User: The target is a TfoX/Sxy family protein from Stappia.

Target sequence: MTVGATLEWLSEQLEILGPLRIKRMFGGAGLFASDVMFALEIDGAAYFKVDDATRPDFEAAGSEPFIYRTKVRTVATSYWRVPDHLLDEPDELVEWGGRALAAARREAAAKPAKKRKRKSEE

Starting minibinder sequence: SSAIESMLINVEFFLPLFLKNVDKDEEQAKEDFDYLFDFWEDVYDRLEAAKDSSPEAREMLEELKKVYRILMYYREKLFGQ

Co-folded model of the target and the binder:
Amino acid sequence: MTVGATLEWLSEQLEILGPLRIKRMFGGAGLFASDVMFALEIDGAAYFKVDDATRPDFEAAGSEPFIYRTKVRTVATSYWRVPDHLLDEPDELVEWGGRALAAARREAAAKPAKKRKRKSEE
Amino acid sequence: SSAIESMLINVEFFLPLFLKNVDKDEEQAKEDFDYLFDFWEDVYDRLEAAKDSSPEAREMLEELKKVYRILMYYREKLFGQ
């Protein structure tokens, strides 16, 4: 099994969105536009970044968030499975990739100014 | 509030993945740590700003402090800090 192979294919399909970079991370891979990650590969499956603005589209397509489970809790992440039908629909895949990138950029733009705190918290 | 909770969830999602893989490749673990710590800092700053006006933010901040102790252990292990 080659880590990042699904994202490599996806990056080729999404190249019109601009320069994309794949980076191995957390035992999987992330797909970045500049310094903003908008897709993730876990165990060979691709997930797109989702926020409140795009969640209804993913729900309507029958997608589900990646769910992380421990013995004591279940956590639904903001990364939702790329719907299987998009694998045969290149123009629609680009639209959905664009939504994922927009969601990731909205999250990044909401970050406060960095580097004003230097002390270890706690 | 919903956005802050989502970011906390991403911190809590990435932490176990980081821990599962931290001993497999030191250079990769350093990069993963930097990414995860940036997320942690962003969420921490937002919660600190909201803690006096939101009991939920205060509770979430306590959860982030628990994650902080784990991150500081690995910062020392990976970077000598």

Expert: Every structure described here, and every gain, loss or lack of change in binding, is a computational estimate rather than a measurement.

User: In the binder's first helix, L17 only grazes the target's F26. What does L17V do?

Expert: It is predicted to weaken binding sharply, leaving no reliable bound arrangement. So light a contact hardly explains this. Valine is shorter and less favorable in helices than leucine, so it may disturb the binder's own structure. The starting design remains the parent sequence.

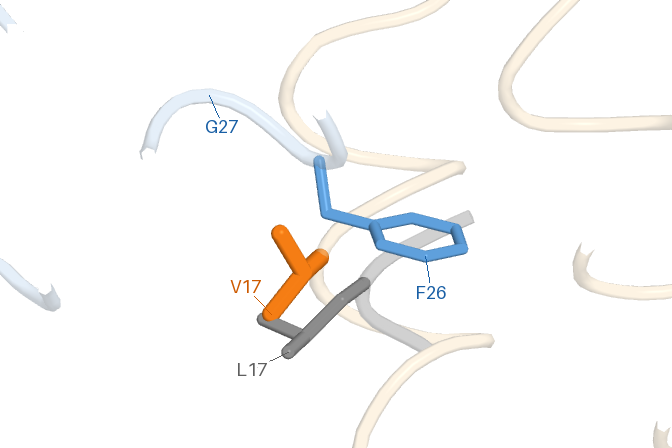
Binder substitution L17V near target F26 and G27, with the old side chain gray, the new one orange and target residues blue. Here and below, any dashes link polar atoms that lie close in one sampled model; the description keeps to bonds found in a majority of the models.

User: E41, in the binder's second helix, brushes the target's K114. What about E41Y?

Expert: Predicted binding stays about the same. The tyrosine rests against target R116, and binder F14 picks up target M37. R116 lies in a highly charged, probably flexible tail, where a contact may be worth little. The substitution is not kept.

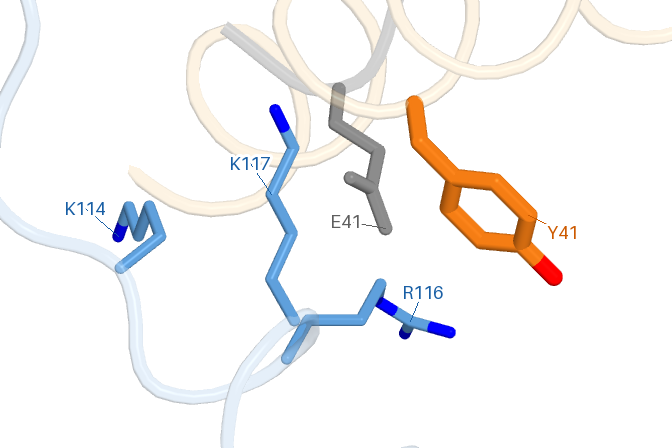
E41Y with target K114, R116 and K117.

User: And if that same glutamate is changed by E41Q?

Expert: This too leaves predicted binding essentially unchanged. The glutamine finds no lasting partner, and binder F13 loses contact with target Y68. The charge at position 41 appears dispensable, and the parent sequence stands.

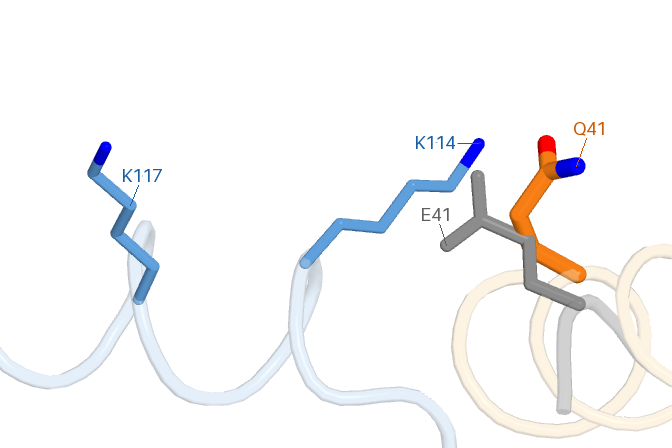
E41Q with target K114 and K117.

User: The binder's L36, also in the second helix, lies against target F26. How does L36E fare?

Expert: The variant is predicted to weaken binding greatly and is dropped. It has no dependable placement on the target. Leucine offers the F26 ring a nonpolar surface, whereas glutamate would probably have to shed water there with no compensating charge.

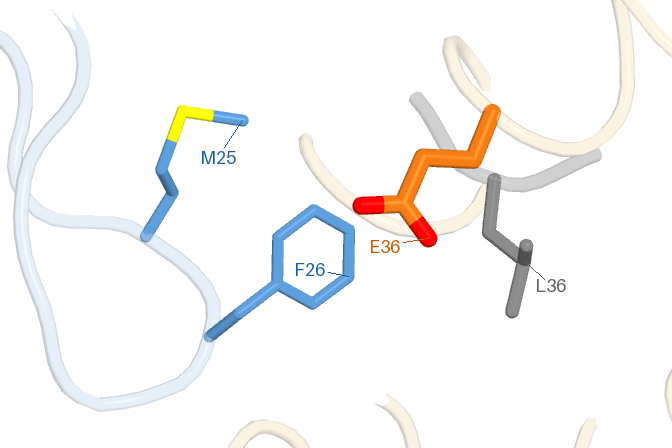
L36E laid onto the parent sequence's pose, with target M25 and F26.

User: One turn away, binder D32 touches target M25 and F26 and hydrogen bonds to the F26 backbone. What happens with D32E?

Expert: A large loss of binding is predicted, with no trustworthy complex, so aspartate stays. The charge is the same, but the side chain is one carbon longer. That suggests the hydrogen bond to this target loop needs a precise reach.

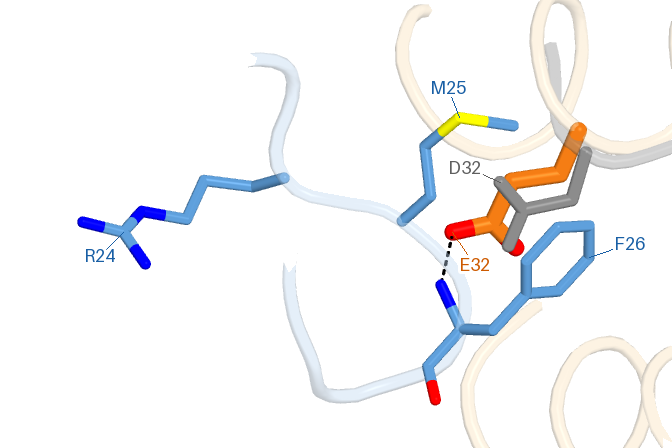
D32E with target R24, M25 and F26.

User: W40, in the binder's second helix, has no consistent contact with the target. What does W40Y give?

Expert: There is no appreciable change in predicted binding. Tyrosine does not engage the target either, and the smaller ring seems able to fill whatever role tryptophan has within the binder. It is not carried forward.

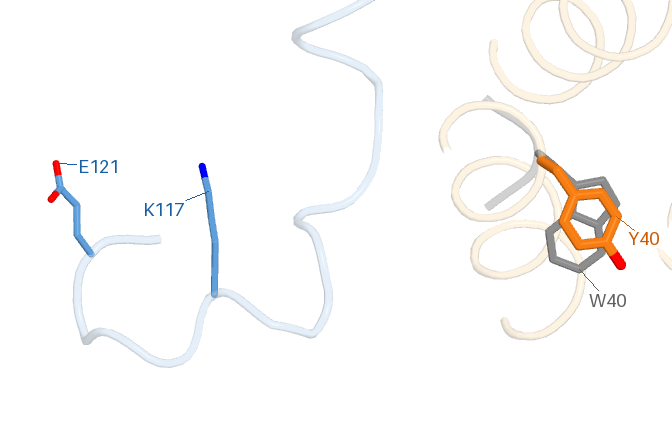
W40Y with target K117 and E121.

User: In the binder's third helix, R75 also lacks a regular target partner. What about R75V?

Expert: This substitution is predicted to weaken binding and is set aside. Valine makes no stable target contact. Elsewhere, binder S6 gains a hydrogen bond to target E107, and binder F13 loses target Y68. That loss also occurs with E41Q at no evident cost, so the contacts offer no clear explanation. Valine may simply suit the helix less well.

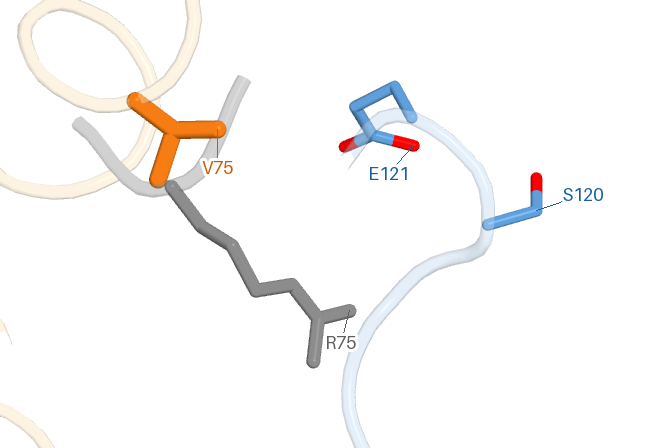
R75V with target S120 and E121.

User: Y44, in the binder's second helix, forms no lasting target contact. How does Y44F compare?

Expert: It comes out level with the parent sequence in predicted binding and is not adopted. Phenylalanine stays off the target too, although binder F14 gains target M37. The tyrosine's hydroxyl appears to matter little.

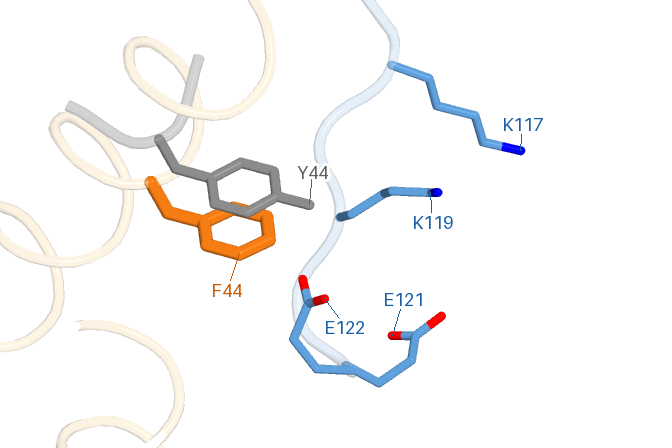
Y44F with target K117, K119, E121 and E122.

User: The binder's own R69 sits in its third helix, with no persistent target contact. What is the effect of R69Y?

Expert: Binding is predicted to weaken, so arginine stays. Tyrosine makes no sustained contact either, and the interface does not account for the decline. A bulky ring may fit this part of the binder poorly.

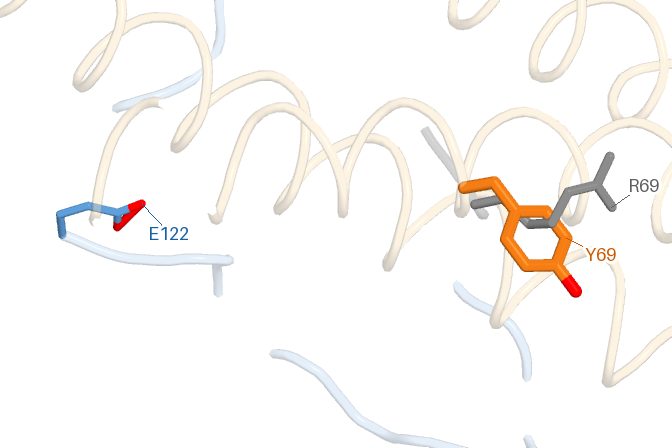
Binder R69Y with target E122.

User: Binder D38, in the second helix, has no regular partner on the target. What does reversing its charge with D38R do?

Expert: The predicted effect is neutral. Arginine finds no partner of its own, while binder F14 gains target M37 and binder R46 hydrogen bonds to the backbone of target A108. Position 38 seems to tolerate either charge, and the parent sequence is retained.

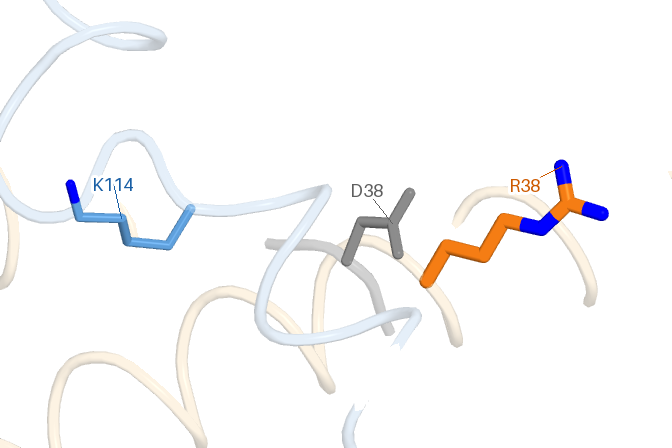
D38R with target K114.

User: F13, in the binder's first helix, nestles among target L40, I42, F66, Y68 and T77. What about F13R?

Expert: It is predicted to weaken binding drastically, and no credible bound structure emerges. Those target residues form a largely hydrophobic pocket suited to a phenyl ring. Arginine would likely bury a charge there with nothing to balance it. Phenylalanine stays.

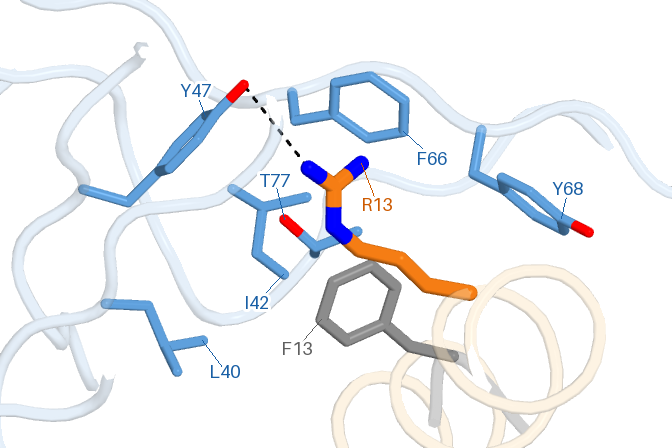
F13R with target L40, I42, Y47, F66, Y68 and T77.

User: Back at the binder's R69, which has no firm hold on the target, how does R69Q do?

Expert: Predicted binding barely moves, and the substitution is not kept. Glutamine makes no consistent target contact. Binder E41 gains a salt bridge to target R118, and binder F13 loses target Y68. Since a neutral residue is tolerated, the decline with R69Y probably reflects tyrosine itself more than the missing charge.

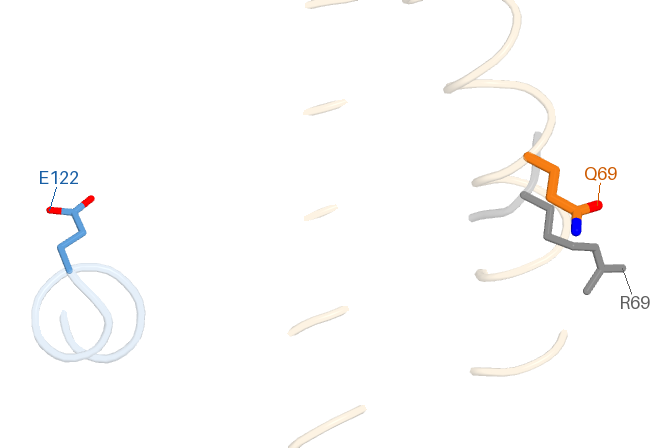
Binder R69Q with target E122.

User: N10, in the binder's first helix, hydrogen bonds to target S78. What does N10D do?

Expert: N10D is predicted to strengthen binding, and this variant becomes the parent sequence. Aspartate keeps the bond to S78, adds one to the S78 backbone and forms a salt bridge with target K49. Binder E12 also gains a backbone hydrogen bond to target Y68, and binder F14 reaches target M37. A side chain of nearly the same shape now complements the lysine's charge, which probably outweighs repulsion from the target's nearby E107.

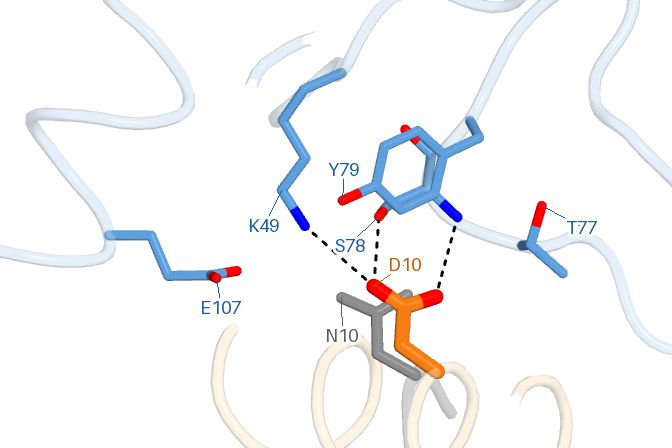
N10D with target K49, T77, S78, Y79 and E107.

User: Binder F18, in the same helix, leans against target F26. With D10 in place, what does F18Y give?

Expert: The variant is predicted to bind about as well as the parent sequence, which stays. Tyrosine keeps the F26 contact, so either ring seems to serve. Binder N21 gains target G27, while binder E12 and P16 both lose their links to target Y68.

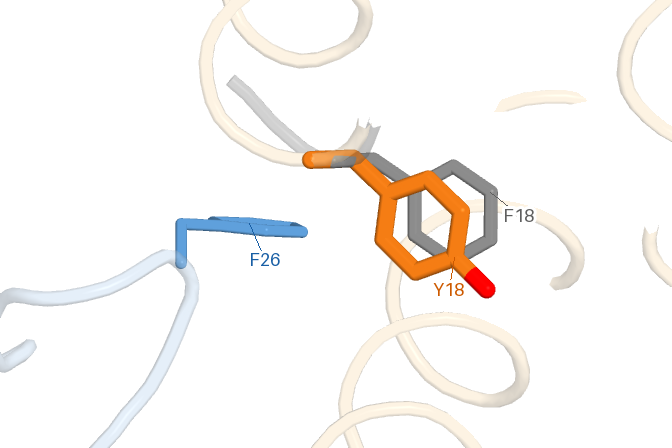
F18Y with target F26.

User: In the parent sequence, that first-helix P16 rests against target Y68. What happens with P16R?

Expert: The substitution is predicted to strengthen binding greatly and joins N10D in the parent sequence. Arginine keeps the Y68 contact and hydrogen bonds to the backbone of target R69. Binder F13 gains target Y79 and binder N21 gains target G27, though binder E12 loses its backbone bond to Y68.

The long side chain can lie along a ring while reaching a backbone oxygen. Removing proline may also relax the helix and seat it better, but this variant cannot separate the two effects.

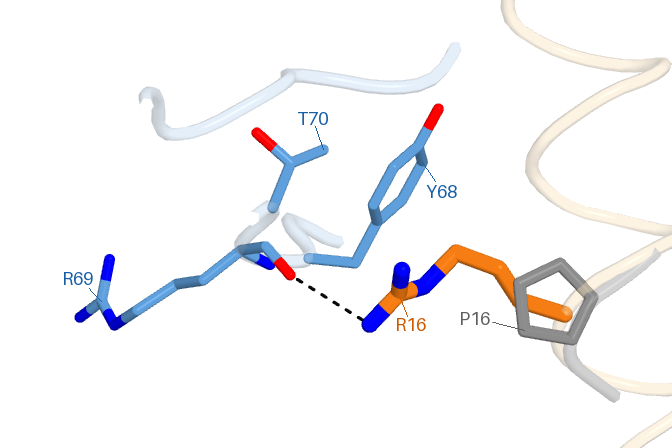
P16R with target Y68, R69 and T70.

User: Binder D32 still touches target M25 and F26 and bonds to the F26 backbone. How does D32F fare?

Expert: A steep weakening of binding is predicted, so the parent sequence is unchanged. Phenylalanine touches M25 and F26 but cannot make the hydrogen bond. Binder Q28 also loses its bond to the target's R24 backbone, binder Y35 loses target F26, and binder F13 loses target Y79. Together with D32E, this suggests the site needs a short hydrogen bond acceptor and accommodates larger side chains poorly.

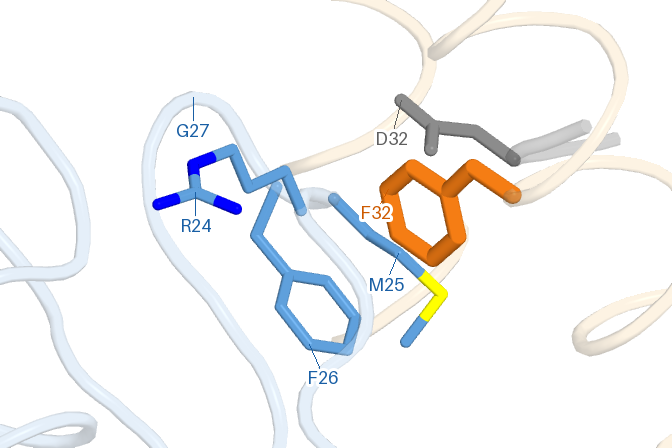
D32F with target R24, M25, F26 and G27.

User: D45, in the binder's second helix, makes only glancing contact with target P112. What about D45E?

Expert: Predicted binding is much the same, and the substitution is left out. Glutamate lies against target K114 and forms a salt bridge with it. An exposed ion pair with a probably mobile tail may add little, since water competes for both charges.

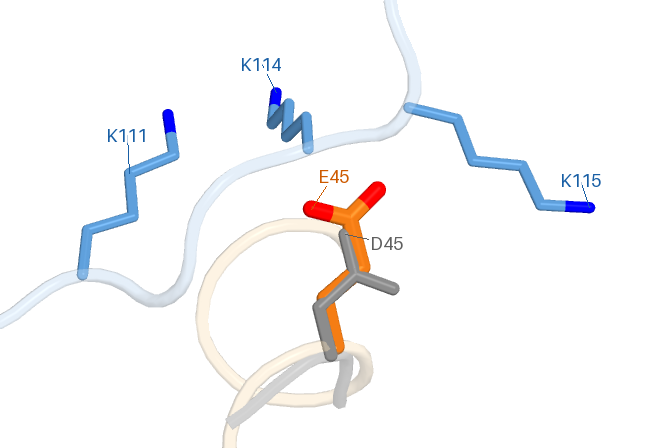
D45E with target K111, K114 and K115.

User: Which design comes out best overall?

Expert: It is the one carrying N10D and P16R, which is predicted to bind far more strongly than the starting design, with a confidently modelled interface.

Final sequence: SSAIESMLIDVEFFLRLFLKNVDKDEEQAKEDFDYLFDFWEDVYDRLEAAKDSSPEAREMLEELKKVYRILMYYREKLFGQ

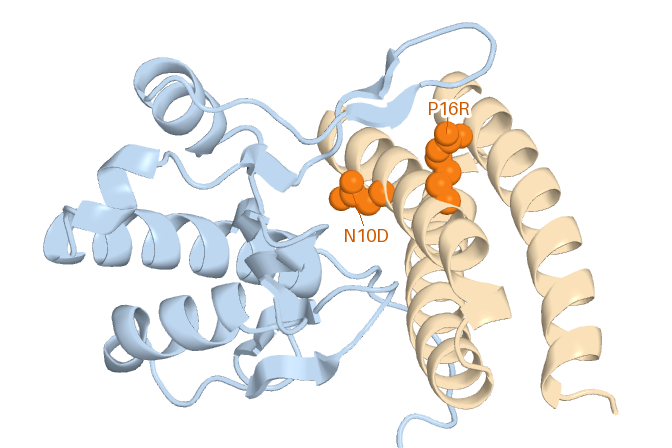
The whole final complex, with the target pale blue, the binder pale orange and the substituted side chains D10 and R16 as orange spheres.

User: What does this target want from a binder?

Expert: The predictions favor a hydrophobic center with well-placed polar groups around it. Binder position 13 calls for a nonpolar ring in the pocket of target L40, I42, F66, Y68, T77 and Y79. The target's F26 is surrounded by binder F14, L17, F18, Y35 and L36. Leucine is favored at 17 and 36, and either phenylalanine or tyrosine serves at 18.

Among the binder's polar positions, aspartate at 10 pairs with target K49 and S78, aspartate at 32 holds the target's F26 backbone, and arginine at 16 spans target Y68 and the R69 backbone.

The predictions argue against arginine at binder position 13, glutamate at 36, larger residues at 32, proline at 16 and valine at 17. Valine at 75 and tyrosine at 69 are also disfavored, even without direct target contact. New contacts with the target's charged tail bring no clear predicted benefit.